# Substitutions in an antibody Fv directed at HPr

A lone histidine sat in a loop at the modelled binding site on HPr, a phosphocarrier protein from Eubacteriales. The site also took in a largely nonpolar stretch of helix, a strand bearing a tyrosine, and a loop aspartate. The structures and binding effects described here may be plausible, but all were computed and none measured.

Target: MVKRKVVVVAKAGLHARPANLLTKEAQHFHSSVEISVGGSLYNAKSLIGILAAGVDCGTEIEVVCDGTDEKEACEAVTNLITGGMGE

Starting Fv: VH: QVQLQESGPGLVKPSETLSLTCTVSGFNMSYNNLHWVRQAPGKGLEWLGVILYADIALYNTPFTSRLTISVDTSKNQFSLKLSSVTAADTAVYYCARQENNYLLHWGQGTLVTVSS VL: EIVLTQSPDFQSVTPKEKVTITCRASQSVQLGLHWYQQKPDQSPKLLIKHASTLESGIPSRFSGSGSGTDFTLTINSLEAEDAATYYCQQGHSPLTTFGQGTKLEIK

Predicted starting complex, target first:
């Protein structure tokens, strides 16, 4: 299990476009990929789940990856989030 | 500052469609999750549904055949339509803005009475 | 679907008493359980988020605890203004739900 804290920098938070990019990236990995917001875990491989999480810009979240490729998953997902997700 | 306000007719006849509008300000609807919740007189809160980021609507299971939630971002409004109403649909209707996974900002509520 | 069951449905309480309200989820909601206060003719007001975190402006006599399926709201020294109905809500599922409510009245 690997965990890493990041701040969402996308101006509109994890809305439809960033959520789709996040979900597609997470789905490349065998590990489970979750984001923790206020102690609640959301499946990063679920578009509806990420959208329903309601994550705003400036929110500190924790990326939690668990599995055979957990280091690669965590790095890829956190880099996507810190890079602004195209926004 | 975030504001939500419900509006619509206070009286609806049985079998007709209940139609409500929530006017919002202080945030962008396309970047928020917006809910409808109702409360029958003397009863508890009942979640009706949500529109996610002005795009995808999810409905509470008993209402999937009767309820439509829609949005008009140009008017800063989202709406509820509940078809085929009965006296059991008499309630105060609230709109609310989600933050994280809880409902932080609420409208004042509007009473809708279903009566002949 | 995730059912939230509160206990008790109703409680008559004396000022300065400690009051405990429970919420039990039919399946784990992790820390995605929140508490609301609703006074007569008012909208619900968020008290506790993520099981145990006080919302800004809420008096410290309110506290929350629990995780998974069993949650508790505590009012350590009840004040007259705390007479209200209290609801738990889970946001763990995209299909959110509320408990049936607990009404507190002052004796």
């Amino acid at each position: 299990m690997v965990k890493r804290k990041v701040v969402v920098v996308a101006k509109a938070g994890l809305h439809a476009r960033p959520a789709n990019l996040l979900t597609k990236e997470a789905q490349h990995f065998h590990s489970s990929v979750e984001i923790s917001v206020g102690g609640s875990l959301y499946n990063a491989k679920s578009l509806i789940g990420i959208l329903a999480a309601g994550v705003d810009c400036g929110t500190e979240i924790e990326v939690v990856c668990d599995g055979t490729d957990e280091k690669e998953a965590c790095e890829a997902v956190t880099n996507l989030i810190t890079g602004g997700m195209g926004e | 500052q975030v504001q939500l306000q419900e509006s619509g007719p206070g009286l609806v006849k049985p079998s007709e469609t209940l139609s409500l509008t929530c006017t919002v300000s202080g945030f962008n609807m396309s970047y928020n999750n917006l809910h409808w919740v109702r409360q029958a007189p003397g009863k508890g809160l009942e979640w009706l549904g949500v529109i996610l980021y002005a795009d995808i609507a999810l409905y509470n299971t008993p209402f999937t055949s009767r309820l439509t939630i829609s949005v008009d971002t140009s008017k800063n409004q989202f709406s509820l339509k509940l078809s085929s109403v009965t006296a059991a649909d008499t309630a105060v209707y609230y709109c609310a803005r989600q933050e994280n996974n809880y409902l932080l900002h609420w409208g004042q509520g509007t009473l809708v009475t279903v009566s002949s | 679907e995730i059912v939230l069951t509160q206990s008790p449905d109703f409680q008559s309480v004396t000022p300065k008493e400690k009051v405990t309200i429970t919420c039990r989820a039919s399946q784990s909601v992790q820390l995605g359980l929140h508490w609301y206060q609703q006074k007569p003719d008012q909208s619900p007001k968020l008290l506790i988020k993520h099981a145990s975190t006080l919302e800004s402006g809420i008096p410290s006599r309110f506290s929350g605890s629990g995780s998974g399926t069993d949650f508790t709201l505590t009012i350590n020294s009840l004040e007259a203004e705390d007479a209200a109905t209290y609801y738990c809500q889970q946001g763990h599922s995209p299909l959110t739900t509320f408990g049936q409510g607990t009404k507190l009245e002052i004796k």

Numbering is sequential along each chain. H: and L: mark the antibody's heavy and light chains, and residues without a prefix belong to HPr. Each mutant was compared with its parent, the best design up to that point.

## H:N33K

H:N33K was predicted to bind worse than the starting Fv. H:Asn33, in CDR-H1, had hydrogen-bonded to the backbone of Leu51 in the target helix. Lysine was probably too long to reproduce that bond, although the mutant could not be placed reliably.

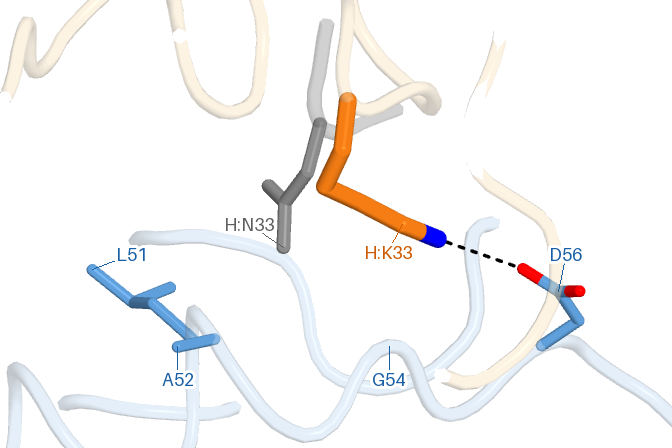
H:N33K beside Leu51, Ala52, Gly54 and Asp56, with the old side chain gray, the new one orange and target residues blue. Here and below, any dashes link polar atoms that lie close in one sampled model; the text goes by what most predictions agree on, which may be fewer bonds.

## H:N33S

H:N33S also scored below the parent. Its binding geometry was uncertain, but serine, though able to form hydrogen bonds, may have been too short to reach the Leu51 backbone.

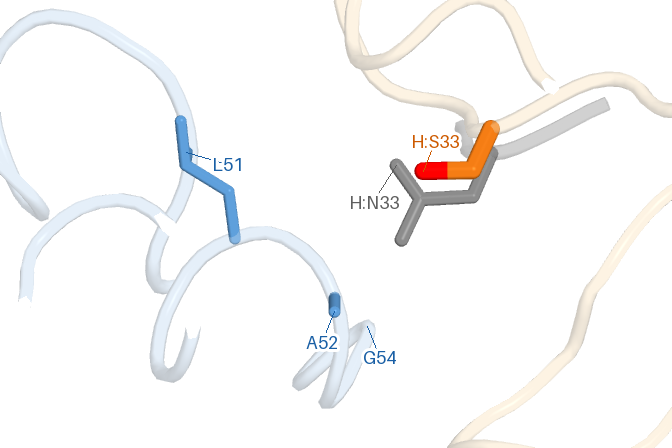
H:N33S with Leu51, Ala52 and Gly54.

## H:N100W

H:N100W came out behind in the prediction. H:Asn100, in CDR-H3, had only grazed Val37, Ala52, Ala53 and Gly54. The tryptophan gave no dependable complex, so those light contacts perhaps did not mean there was room for an indole ring.

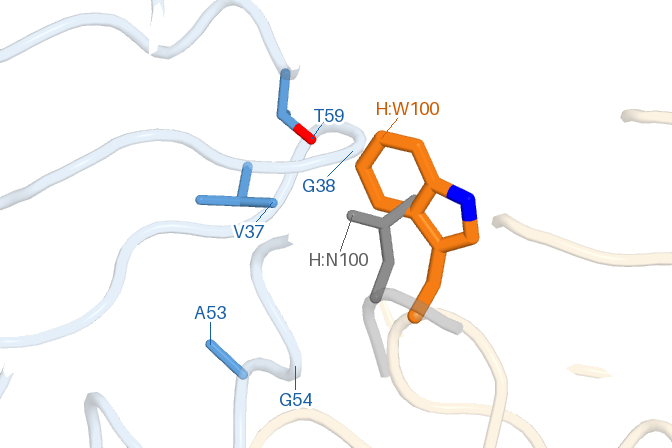
H:N100W among Val37, Gly38, Ala53, Gly54 and Thr59.

## H:Y53E

By the model, H:Y53E was less likely to bind. The ring of H:Tyr53, in CDR-H2, had rested against His15 and Leu51. Glutamate's contacts remained unclear, but a charged group would plausibly be a poor cover for the nonpolar leucine.

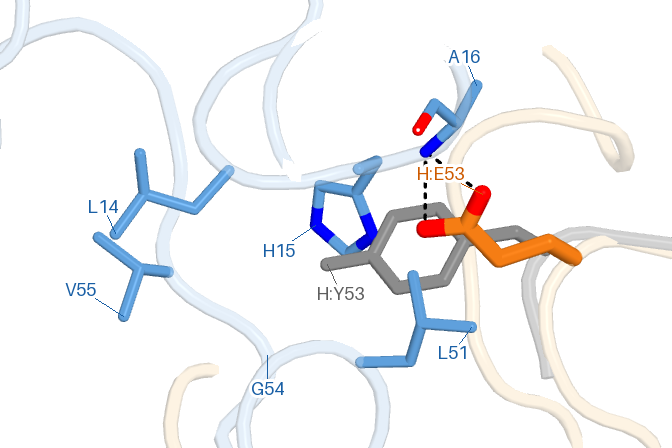
H:Y53E near Leu14, His15, Ala16 and Leu51.

## H:Y53M

H:Y53M likewise scored below the parent, and its position on HPr was unsettled. Methionine is nonpolar but flexible, which suggested that His15 and Leu51 favored the broad, flat ring over hydrophobicity alone.

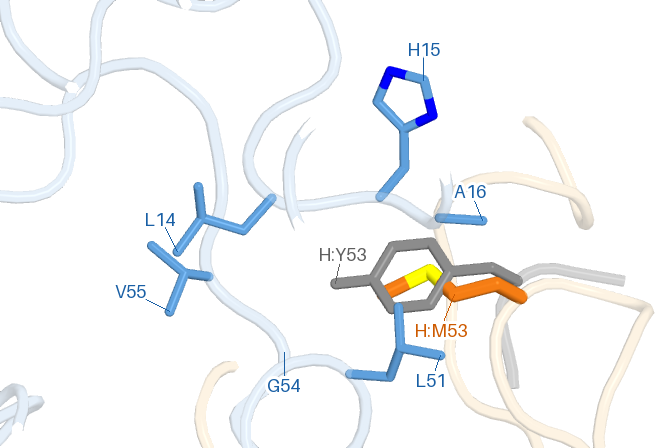
H:Y53M near Leu14, His15, Ala16 and Leu51.

## H:R97G

Predicted binding worsened with H:R97G. H:Arg97, at the base of CDR-H3, had formed a salt bridge with Asp56. Glycine removed a positive charge that may have offset the nearby H:Glu99, and it could also have loosened the loop. Without a trustworthy structure, these explanations could not be separated.

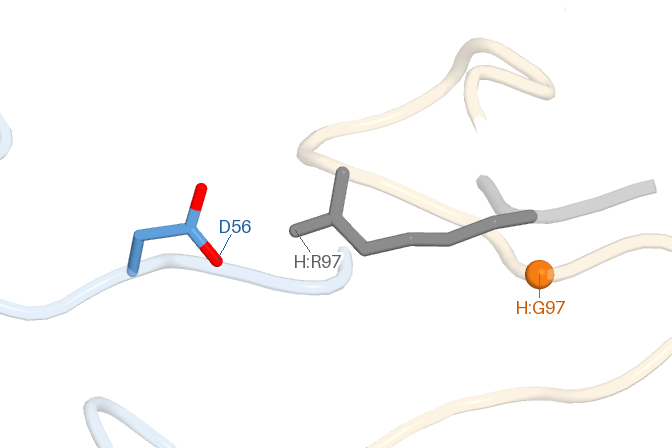
H:R97G with Asp56.

## H:Y31T

H:Y31T fell behind the parent in the prediction. H:Tyr31, in CDR-H1, had lain against Ala12 and His15. The mutant's placement was doubtful, but threonine was probably too small to span both loop residues.

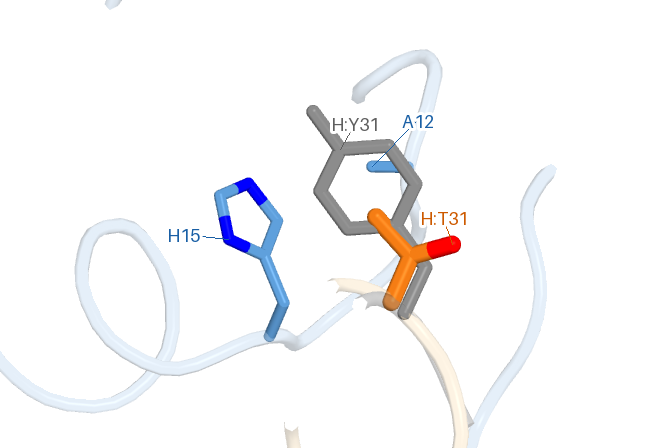
H:Y31T beside Ala12 and His15.

## H:N33I

H:N33I was less likely to bind, according to the model, and gave no convincing complex. Isoleucine's side chain cannot hydrogen-bond to the Leu51 backbone. Together with lysine and serine, it pointed to a need for both the polarity and the length of asparagine.

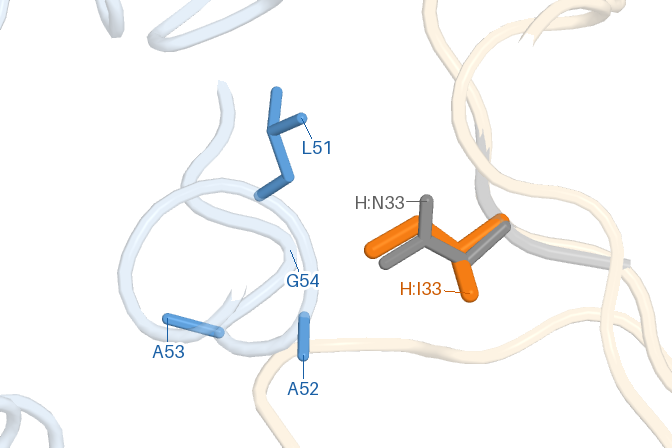
H:N33I laid onto the parent's pose, with Leu51, Ala52, Ala53 and Gly54.

## H:Y31P

H:Y31P scored below the parent. Like threonine, proline removed the aromatic ring that had covered Ala12 and His15, and it may also have bent CDR-H1. Its own contacts could not be assigned.

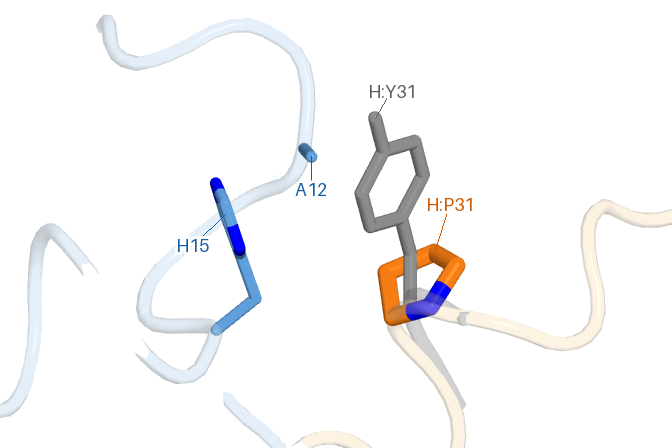
H:Y31P laid onto the parent's pose, with Ala12 and His15.

## L:G32K

L:G32K was predicted to bind worse, so the starting Fv remained the parent. L:Gly32, in CDR-L1, had hydrogen-bonded through its backbone to Ser40. No reliable arrangement emerged for lysine, whose long, charged side chain may have crowded this close approach to the strand.

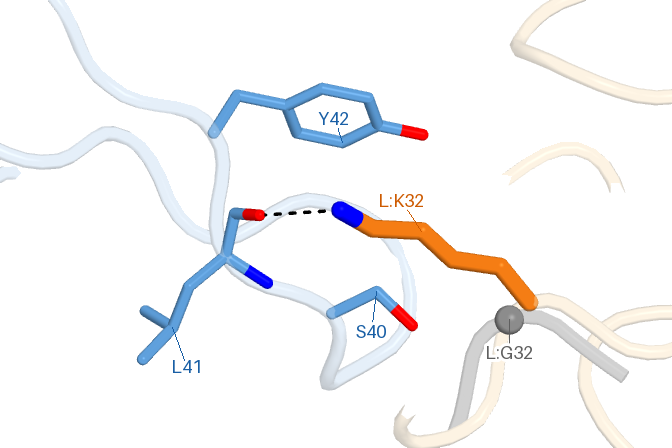
L:G32K alongside Ser40, Leu41 and Tyr42.

## H:N101Q

H:N101Q came out far ahead in the prediction and became the parent. In CDR-H3, H:Asn101 had hydrogen-bonded to Tyr42. Glutamine, one methylene longer, instead bonded to the backbone of Ala53 and packed against that residue. Elsewhere, H:Leu58 gained contact with Ile48. The extra reach seemed to let the amide engage the end of the helix and seat the heavy chain more snugly along it.

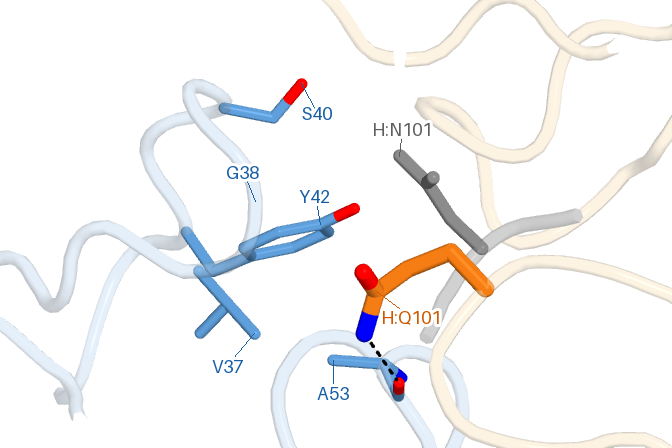
H:N101Q among Val37, Gly38, Ser40, Tyr42 and Ala53.

## H:L52I

H:L52I scored far below the new parent and was dropped. H:Leu52, in CDR-H2, had nestled against Leu51 and Ala52, whereas the mutant could not be positioned with confidence. Isoleucine has the same size but branches nearer the backbone, so the fit against the helix probably depended on shape.

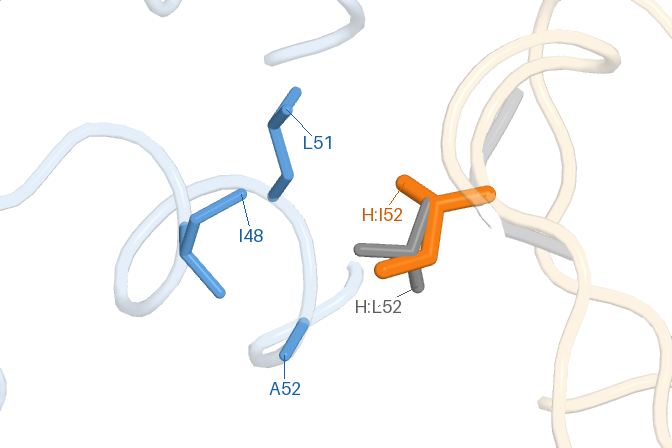
H:L52I laid onto the parent's pose, with Ile48, Leu51 and Ala52.

## L:H92K

L:H92K was predicted to bind better and was carried forward with H:N101Q. L:His92, in CDR-L3, had merely brushed Ser40, Leu41 and Tyr42. Lysine lay against Ser40 and Tyr42 and hydrogen-bonded to the Leu41 backbone, as might suit a long aliphatic stem tipped with a donor.

The backbone of L:Leu31 also gained a hydrogen bond to Ser40. In exchange, H:Leu52 lost its contact with Leu51, and L:His50 its bond to the Gly38 backbone. The closer fit along the strand apparently outweighed those losses.

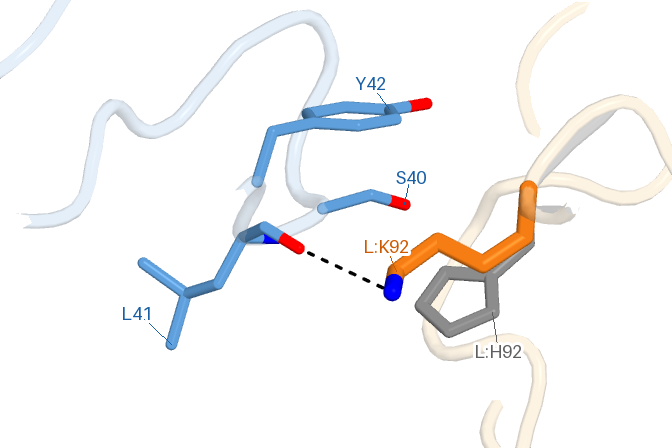
L:H92K alongside Ser40, Leu41 and Tyr42.

## L:G32A

By the model, L:G32A was more likely to bind, and this mutant became the parent. The backbone hydrogen bond to Ser40 was present before and after, so the contacts did not explain the gain. A methyl group may have steadied CDR-L1 while fitting where lysine, tested in an earlier parent, could not.

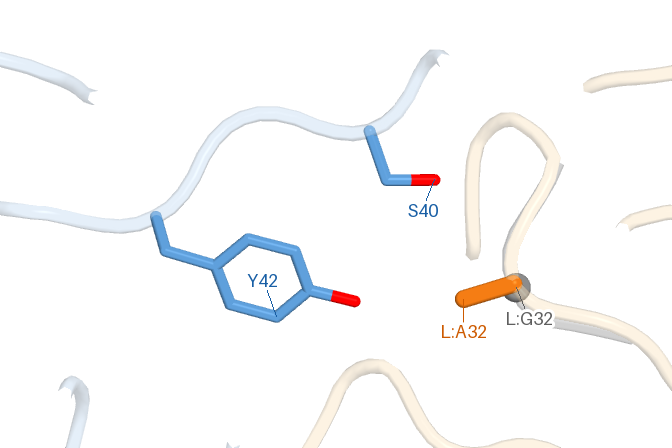
L:G32A with Ser40 and Tyr42.

## L:H50E

L:H50E came out behind in the prediction and was not kept. Histidine and glutamate at this CDR-L2 position both lay against Gly38, leaving no changed contact to account for the result. One possibility was the cost of partly burying a carboxylate against a residue with no countercharge.

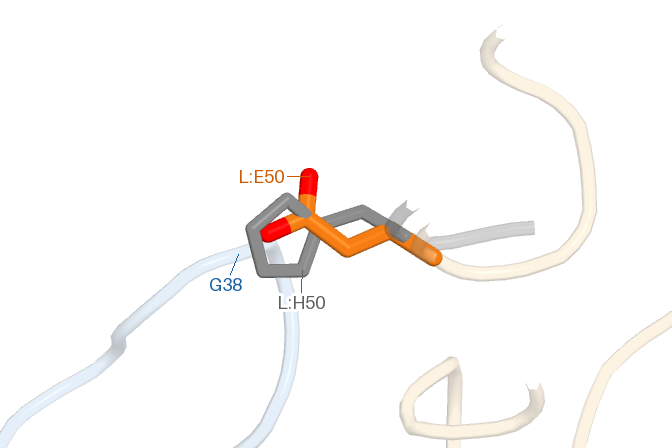
L:H50E beside Gly38.

## L:K92V

L:K92V scored about level with the parent, which kept its lysine. Valine gave up the hydrogen bond to the Leu41 backbone and only skimmed Tyr42, while L:Gln30 gained packing against Leu41. That contact may have compensated, or the earlier gain at this position may have owed something to removing histidine.

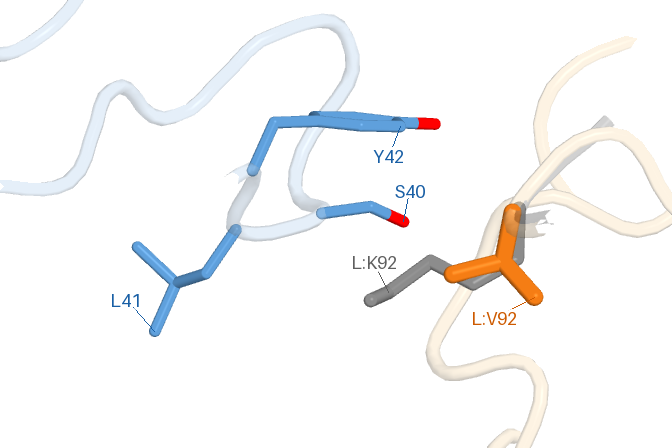
L:K92V alongside Ser40, Leu41 and Tyr42.

## H:N101Q, L:H92K and L:G32A together

The best design carried these three substitutions. It was predicted to bind far better than the starting Fv, and its interface was modelled with confidence.

Final Fv: VH: QVQLQESGPGLVKPSETLSLTCTVSGFNMSYNNLHWVRQAPGKGLEWLGVILYADIALYNTPFTSRLTISVDTSKNQFSLKLSSVTAADTAVYYCARQENQYLLHWGQGTLVTVSS VL: EIVLTQSPDFQSVTPKEKVTITCRASQSVQLALHWYQQKPDQSPKLLIKHASTLESGIPSRFSGSGSGTDFTLTINSLEAEDAATYYCQQGKSPLTTFGQGTKLEIK

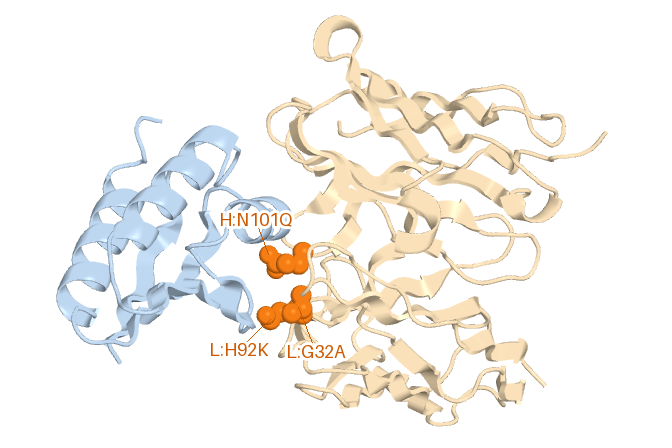
The whole final complex, with HPr pale blue, the Fv pale orange, and the side chains from H:N101Q, L:H92K and L:G32A as orange spheres.

## What the predictions favored against HPr

Along the helix, the predictions favored well-shaped nonpolar side chains combined with amides that reached the target backbone. H:Leu52, H:Ile56, H:Leu58 and L:Pro94 covered Ile48, Leu51 and Ala52, although only H:Leu52 was varied. H:Asn33, H:Gln98 and H:Gln101 bonded to the backbones of Leu51, Ala52 and Ala53, respectively. Around His15, the rings of H:Tyr31 and H:Tyr53 were preferred to every replacement tried.

Along the strand, CDR-L1 supplied hydrogen bonds to Ser40 and Leu41, and a small alanine was the best residue tried at L:32. Position L:92 was more permissive, accepting lysine or valine about equally. Arginine was preferred to glycine at H:97, although its salt bridge to Asp56 was absent from the final model.

The changes to avoid, by these predictions, were glutamate at H:53 or L:50, bulk such as tryptophan at H:100 or lysine at L:32, β-branching at H:52, and loss of the H:33 amide or either tyrosine ring beside His15.